# Fitting a minibinder to an AsnC family regulator

A histidine stands at the heart of this binding site, on a helix that runs beside an exposed beta strand. The target is an AsnC family transcriptional regulator, possibly just one domain of it.

Target sequence: MVETVDHLHLVDVAILNALQEDGRMVYADLARHAGMSDSACLRRVKQLEAKGIIERYGAFVDQKAVGLPLNVFLTVTLTSQAEHALREFEADIASVAEVMECFLMTGTADYLIRLVARDVDDLESLHARKLTRLKHVARVTSSIAMRQVVKRSRLPLRP

Starting minibinder: DNYKLKVELFAIDKKGKETKLFELEFTEKDTKEETISKVKKAMEKAKKEMAKKKEKFDYKLELTYIPKLVDIRILKEIIKLFMELFMQ

Predicted structure:
């Protein structure tokens, strides 16, 4: 019977949960948290990194605090569902730094996009300079998010 | 389906139910001034009607457009109106 994660060892879950909470945790503290020696913990963390289970380290930044409080959601319908049109649109959208997420949605093959912006004037400028240049766009529906109810990056791992 | 811009305003109750307050469609024949004026009047009417209700609502503005046909400055003015009237 497979008992991994169901594919993660319990120690791995402890390490990952601690690092998701505090990625700056020094190895001595992490080892105590996981019930390991310092050297064993270091080796295990390096293994998780090498396997790509720990993808990267980074800071979480508050949008409001840095002056990018607007979240804008777009639904984009393309003029064509041909594979080349999808690829070309996706390449274009990937180059827009203000795009935080872009998903191809099931069913209709529309894209759902989340943008960030400083304010409405900034959104106008982004529209004029970048969004009008996206290939194969037939129609855009735009909505400004009223409030962000949940924003979570910590994956809910269970022991 | 020859509109260049569609403007929809929704009220959202505490249960998450959306009710469309108005929908306006504009074509190339509509001037910028006509578009903004009609949207402003519709929003002001909707705000007045919603103020009569006891329940508190959230609001959602949806702008649907064909990028090649719409002056984006119209979109900015409409968004500013929405934020002034409904976002507090």
């Amino acid at each position: 019977m497979v008992e991994t994660v169901d594919h993660l060892h319990l120690v791995d879950v402890a390490i990952l949960n601690a690092l998701q909470e505090d990625g700056r945790m020094v190895y001595a503290d992490l080892a105590r948290h996981a019930g390991m020696s310092d050297s064993a913990c270091l080796r295990r963390v390096k293994q998780l990194e090498a396997k790509g289970i720990i993808e990267r380290y980074g800071a979480f930044v508050d949008q409001k605090a840095v002056g990018l409080p607007l979240n804008v959601f777009l639904t984009v319908t393309l003029t064509s569902q041909a594979e080349h049109a999808l690829r070309e649109f996706e390449a274009d959208i990937a180059s827009v730094a203000e795009v935080m997420e872009c998903f191809l949605m099931t069913g209709t093959a529309d894209y759902l996009i989340r943008l960030v912006a400083r304010d409405v004037d900034d959104l106008e400028s982004l529209h004029a300079r970048k969004l009008t240049r996206l290939k194969h766009v037939a129609r855009v529906t735009s909505s400004i998010a009223m409030r962000q109810v949940v924003k979570r990056s910590r994956l809910p791992l269970r022991p | 389906d020859n509109y260049k811009l569609k403007v929809e305003l929704f009220a959202i109750d505490k249960k998450g139910k959306e009710t469309k307050l108005f929908e306006l469609e504009f074509t190339e024949k509509d001037t910028k001034e006509e578009t903004i004026s009609k949207v402003k009047k519709a929003m002001e009417k909707a705000k007045k009607e919603m103020a009569k209700k006891k329940e508190k609502f959230d609001y959602k503005l949806e702008l649907t457009y064909i990028p090649k046909l719409v002056d984006i400055r119209i979109l900015k003015e409409i968004i500013k109106l929405f934020m002034e009237l409904f976002m507090q």

The binder's third strand pairs with the target's strand at Val140 and Ser142, while its second helix lies against the target helix carrying that histidine, His127. Below, residues numbered 120 and up are the target's, and the rest are the binder's.

All structures and binding outcomes here are computed, not measured. Each trial mutates the best design so far, the incumbent.

## Asparagine in place of Asp1, tyrosine in place of Asp58

Asp1, at the binder's tip, grazes Arg139. Asp58, in the third strand, rests on Met146 and forms a salt bridge with Arg147. The variant's affinity is estimated to be far below the starting design's.

Asn1 still grazes Arg139, and Tyr58 hydrogen-bonds to Arg147, but the salt bridge is gone. Removing two negative charges near arginines may be the cost.

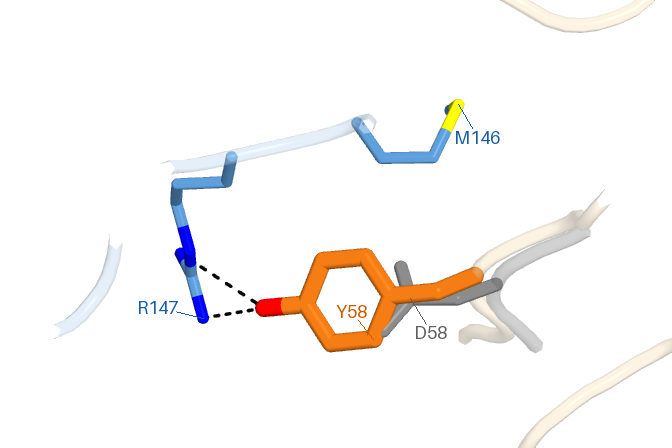
Tyrosine in place of Asp58 near Met146 and Arg147, with the old side chain gray, the new one orange and target residues blue. The close-ups each come from a single predicted structure, whose polar contacts are dashed; only those that persist from model to model count as bonds in the text.

## Valine in place of Asp58

Here the aspartate facing Met146 and Arg147 changes alone. The predicted effect is unfavorable.

Valine only brushes Met146 and cannot pair with Arg147. This isolates Asp58 as useful, probably for both its charge and its fit.

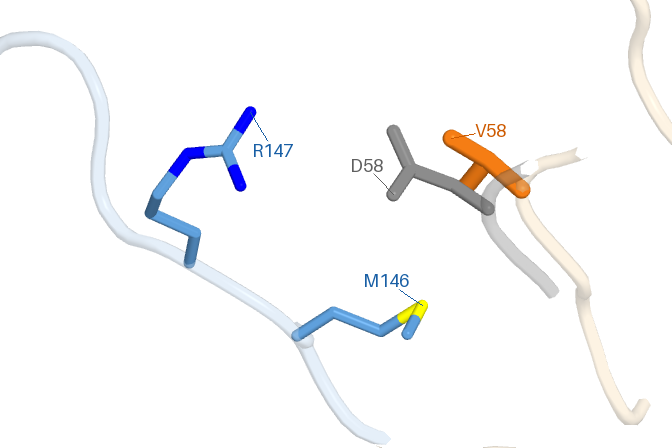
Valine in place of Asp58, beside Met146 and Arg147.

## Proline in place of Ile72

Ile72, near the start of the second helix, lies against Glu124, His127 and Ala128. Modelled binding improves, and this variant becomes the incumbent.

Pro72 keeps only the Ala128 contact, while Tyr3 gains a backbone hydrogen bond to Arg139. Proline often suits a helix's first turn, and it may help the binder settle into position.

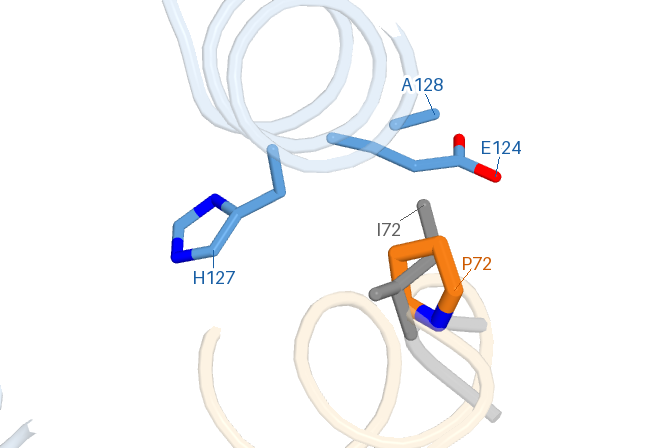
Proline in place of Ile72, with Glu124, His127 and Ala128.

## Arginine in place of Lys76

Lys76, in the second helix, leans on Val120 and forms salt bridges with Asp121 and Glu124. Estimated affinity stays close to the incumbent's, so lysine remains.

Arginine makes the same contacts. Either long, positive side chain seems to suit this acidic patch.

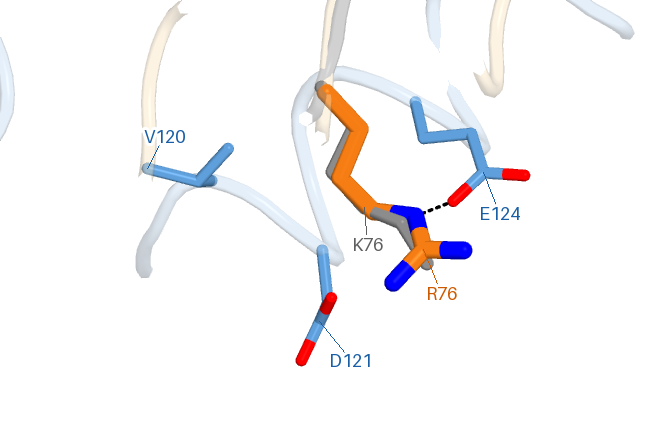
Arginine in place of Lys76, with Val120, Asp121 and Glu124.

## Isoleucine in place of Tyr3, leucine in place of Lys76

Tyr3, in the opening loop, holds Arg139 through packing and a backbone hydrogen bond, while Lys76 pairs with the acidic patch. Together the mutations are predicted to be unfavorable.

Ile3 makes no lasting contact, and Ile66 loses Arg139 too. Leu76 still touches Val120 and Glu124 but forms no salt bridges. Either site could explain the decline.

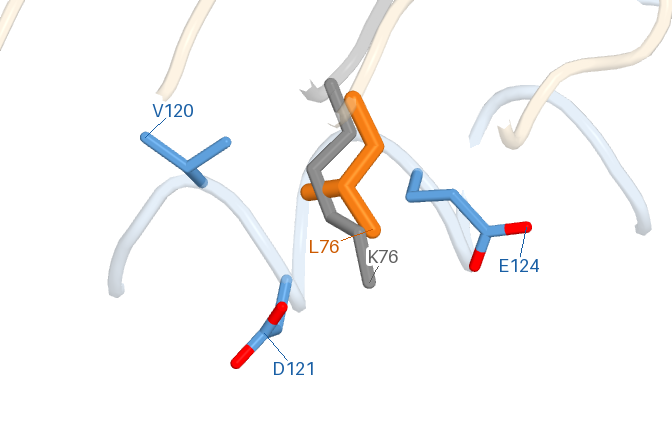
Leucine in place of Lys76, with Val120, Asp121 and Glu124.

## Threonine in place of Ile79, lysine in place of Met87

Ile79, in the second helix, meets Val120 and Ile144. Met87, in the tail, lies on Met146. Computed binding is preserved, and the incumbent stays.

Thr79 retains both partners, Lys87 only skims Met146, and Met83 loses Val120. Those last two hydrophobic contacts appear to matter little here.

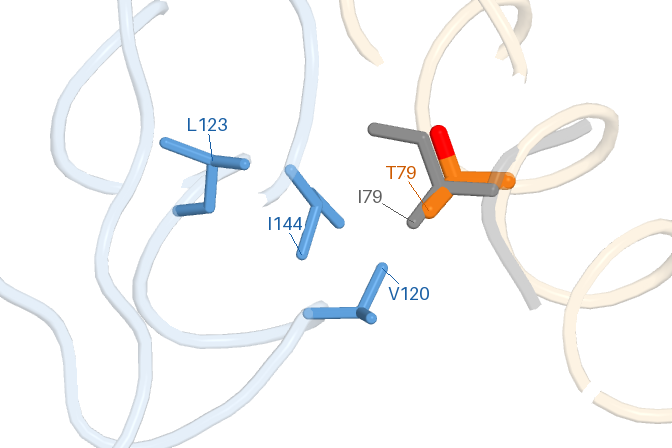
Threonine in place of Ile79, with Val120, Leu123 and Ile144.

## Valine in place of Lys60, arginine in place of Met87

Lys60, in the third strand, lightly touches Ser143, and Met87 rests on Met146. Estimated affinity falls below the incumbent's.

Val60 grazes Met146, and Arg87 trades packing for a hydrogen bond to that residue's backbone. An arginine near Arg147 might meet repulsion, but the two mutations cannot be separated.

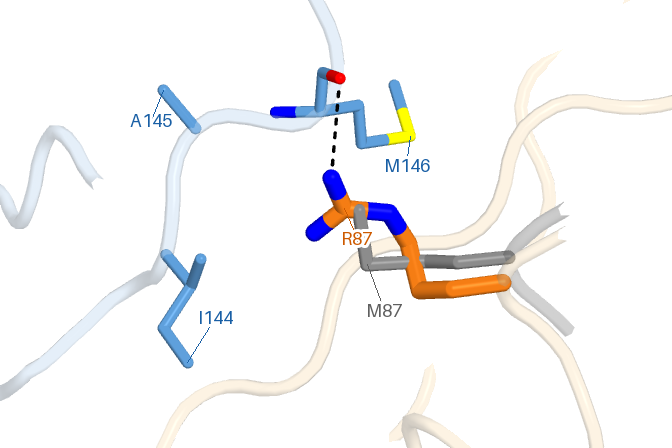
Arginine in place of Met87, with Ile144, Ala145 and Met146.

## Tyrosine in place of Leu75, lysine in place of Ile79

Both sit in the second helix, Leu75 just reaching His127 and Ile79 contacting Val120 and Ile144. The modelled effect is unfavorable.

Yet Tyr75 packs against His127, and Lys79 adds Leu123 and a hydrogen bond to Ser142. Only Met83's contact with Val120 disappears, so the contacts do not readily explain the result.

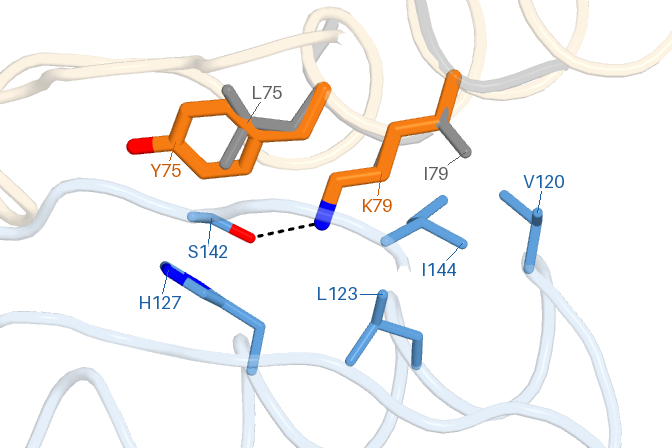
Tyrosine in place of Leu75 and lysine in place of Ile79, with Val120, Leu123, His127, Ser142 and Ile144.

## Arginine in place of Ile79, leucine in place of Met83

Ile79 touches Val120 and Ile144, and Met83, one helical turn along, also rests on Val120. Binding is predicted to improve, and both mutations enter the incumbent.

Arg79 lays its long chain against Val120, Leu123 and Ile144 and hydrogen-bonds to Ser142. Leu83 hardly reaches Val120, and Pro67 gains a backbone hydrogen bond to His127. Lysine had the same partners at position 79, so the gain may come from arginine's shape, from Leu83 or from both.

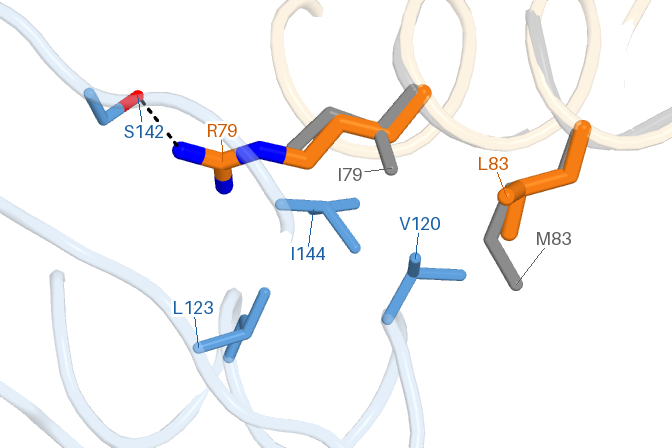
Arginine in place of Ile79 and leucine in place of Met83, with Val120, Leu123, Ser142 and Ile144.

## Glutamate in place of Tyr65, isoleucine in place of Pro67

Tyr65, in the third strand, packs against His127 and Val140 and pairs with Val140's backbone. Pro67, in the following loop, touches Val137 and Val140 and hydrogen-bonds to His127. The variant's estimated affinity is lower than the incumbent's.

Glu65 keeps the strand pairing but swaps ring packing on His127 for a hydrogen bond. Ile67 adds Leu131 and loses the backbone bond to His127. This largely nonpolar patch may prefer an aromatic ring and a rigid loop.

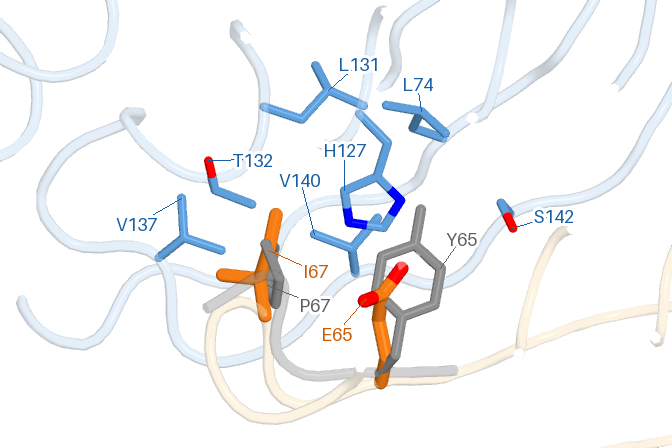
Glutamate in place of Tyr65 and isoleucine in place of Pro67, with His127, Leu131, Val137 and Val140.

## Serine in place of Lys68

Lys68, in the same loop, lies against Thr132. The mutation has essentially no predicted effect and is not kept.

Serine scarcely reaches Thr132, while elsewhere Asp58's salt bridge, absent from the incumbent's model, reappears and Tyr65 touches Ser142. The lysine's contact looks dispensable.

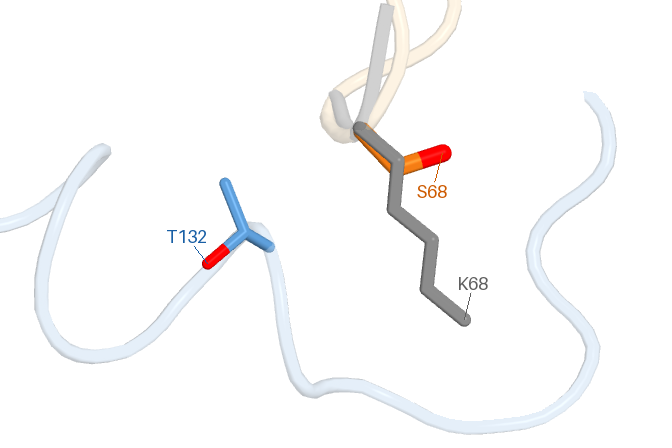
Serine in place of Lys68, beside Thr132.

## Asparagine in place of Leu63

Leu63 pairs backbone to backbone with Ser142. Modelled binding holds steady, and leucine stays.

Asn63 preserves that bond, Leu61 gains a backbone bond to Ser143, and Thr64 packs on Thr141. Strand pairing uses main-chain atoms, which probably explains the tolerance.

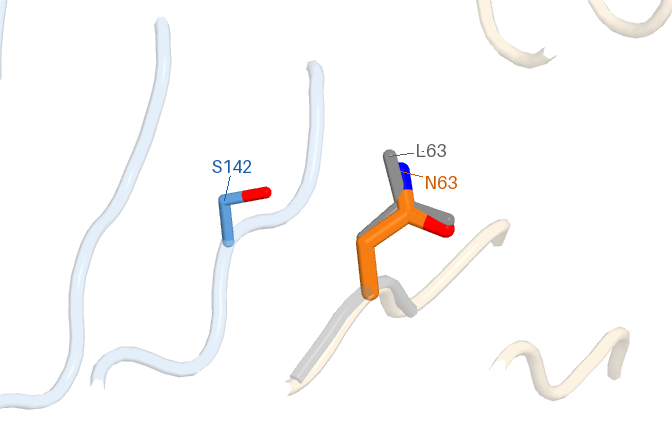
Asparagine in place of Leu63, beside Ser142.

## Tryptophan in place of Asp58, leucine in place of Tyr59

In this incumbent, Asp58 rests on Met146 without its salt bridge, and its strand neighbor Tyr59 grazes the same methionine. Affinity is estimated to drop.

The new residues make equivalent contacts, leaving the loss unexplained. Still, every variant that removes Asp58 fares worse, suggesting that negative charge near Arg147 helps even without a steady bridge.

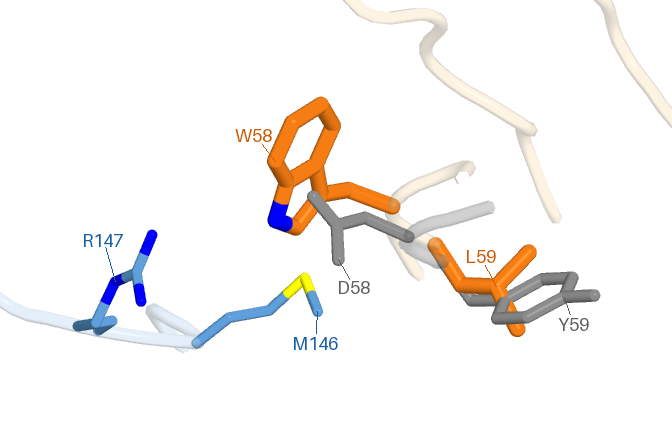
Tryptophan in place of Asp58 and leucine in place of Tyr59, with Met146 and Arg147.

## Isoleucine in place of Lys4, alanine in place of Val70

Lys4, in the first strand, has no consistent target contact. Val70, in the loop before the second helix, brushes His127. The predicted effect is favorable, and both mutations are carried forward.

Neither new residue gains a contact, but Asp1 forms a backbone hydrogen bond to Arg139. The benefit may be indirect, perhaps because strand-favoring isoleucine steadies the binder's tip, though neither mutation is tested alone.

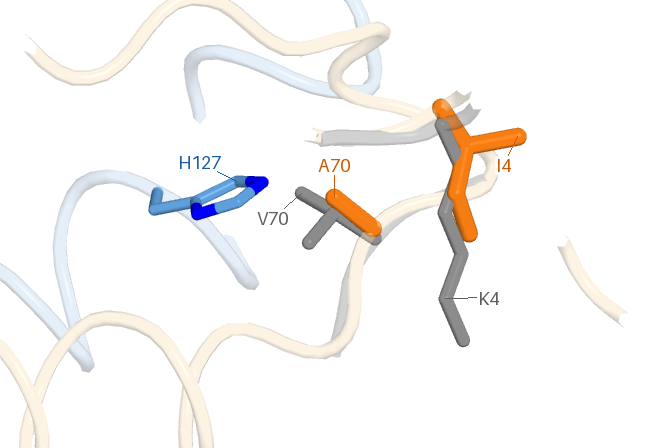
Isoleucine in place of Lys4 and alanine in place of Val70, with His127.

## Glutamine in place of Leu61

Leu61, in the third strand, lightly touches Ser142, Ser143 and Ile144. Computed binding is maintained, and the incumbent stands.

Gln61 makes a backbone hydrogen bond to Ser143. Leucine makes that bond in another variant, so it probably owes little to the side chain.

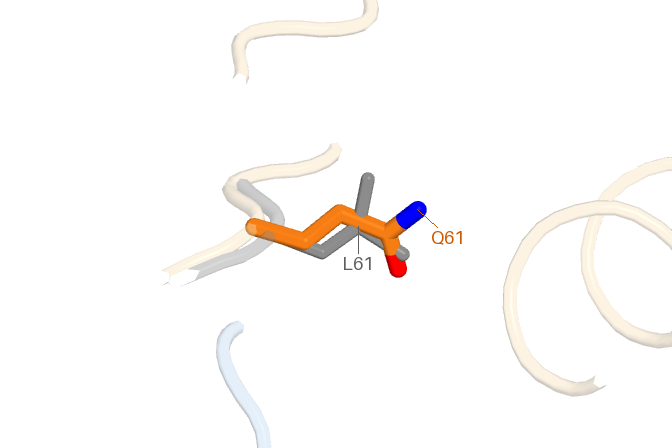
Glutamine in place of Leu61, with no target residue near enough to draw.

## Glutamine in place of Glu62

Glu62, next along the strand, lies against Thr141. Estimated affinity is about level with the incumbent's, so glutamate is retained.

Gln62 keeps the contact. Facing a neutral threonine, the charge appears unnecessary.

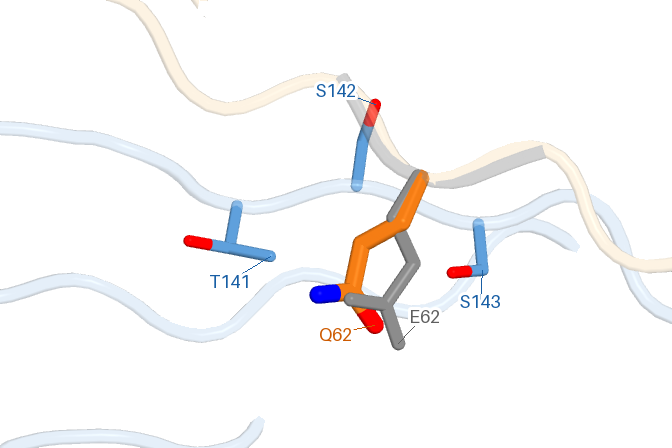
Glutamine in place of Glu62, with Thr141, Ser142 and Ser143.

## Threonine in place of Pro72

Pro72 now nestles against Glu124, His127 and Ala128. The mutation is predicted to be unfavorable.

Thr72 keeps all three and adds a hydrogen bond to Glu124. However, Pro67 loses its bond to His127 and its contact with Leu131, and Lys68 leaves Thr132. Since proline also outperforms isoleucine here, its rigidity may help position the preceding loop.

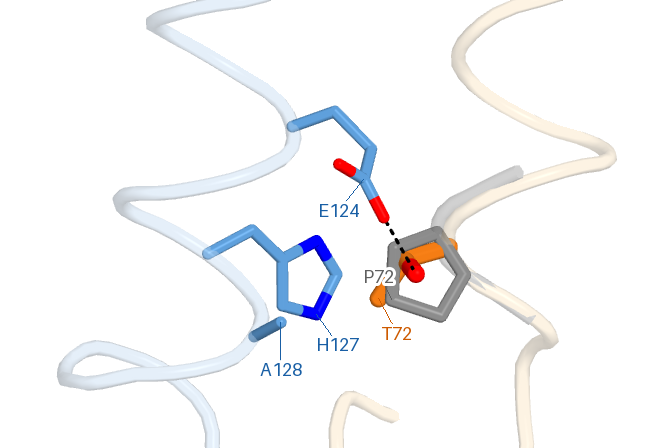
Threonine in place of Pro72, with Glu124, His127 and Ala128.

## Glutamate in place of Tyr3, tyrosine in place of Arg79

Tyr3 holds Arg139, while Arg79 contacts Val120, Leu123, Ile144 and Ser142. Modelled binding is severely impaired.

Tyr79 keeps arginine's partners. Glu3, despite its complementary charge, has no stable hold on Arg139, and Asp1 and Ile66 lose that residue too. Pro67 also leaves Leu131. A few gains elsewhere do not compensate. The lost grip on Arg139 is a plausible cause, though Tyr79 may contribute.

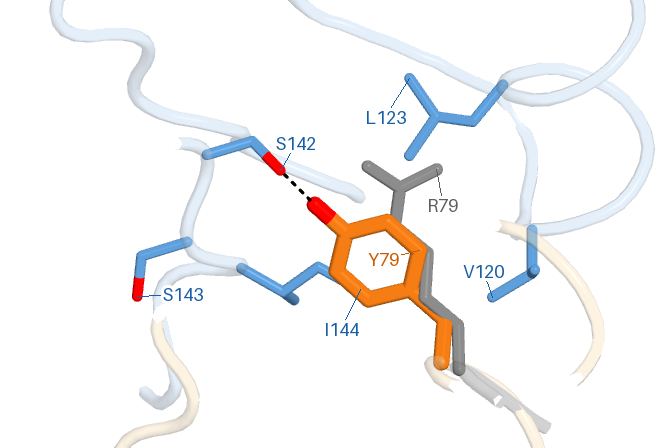
Tyrosine in place of Arg79, with Val120, Leu123, Ser142, Ser143 and Ile144.

## What this target wants

The best design carries isoleucine in place of Lys4, alanine in place of Val70, proline in place of Ile72, arginine in place of Ile79 and leucine in place of Met83. It is predicted to bind far better than the start, with a confidently modelled interface.

Final sequence: DNYILKVELFAIDKKGKETKLFELEFTEKDTKEETISKVKKAMEKAKKEMAKKKEKFDYKLELTYIPKLADPRILKEIRKLFLELFMQ

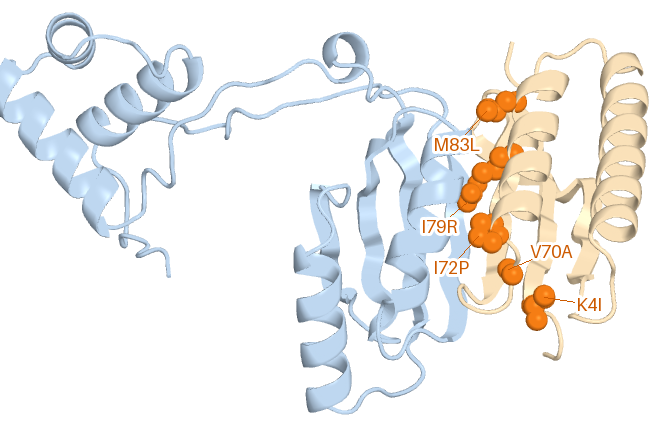
The final complex, with the target pale blue, the binder pale orange and the mutated side chains as orange spheres.

The predictions favor a binder strand paired with Val140 and Ser142 through positions 65 and 63, with room for polar substitutions at 61 to 63. Around His127, they favor aromatic Tyr65 with Pro67 and, on cleaner evidence, Pro72.

Along the helix, they favor lysine or arginine at 76 for Asp121 and Glu124, with Lys80 also facing Asp121. Arg79, introduced alongside Leu83, spans the hydrophobic patch of Val120, Leu123 and Ile144 to reach Ser142. At the edges, they favor Asp58 near Arg147 and Tyr3 against Arg139, although Tyr3 is only ever changed alongside another residue.

The predictions argue against uncharged replacements for Asp58, changes that release Arg139, and trading Pro72 for an extra hydrogen bond. More contacts alone do not reliably mean better predicted binding.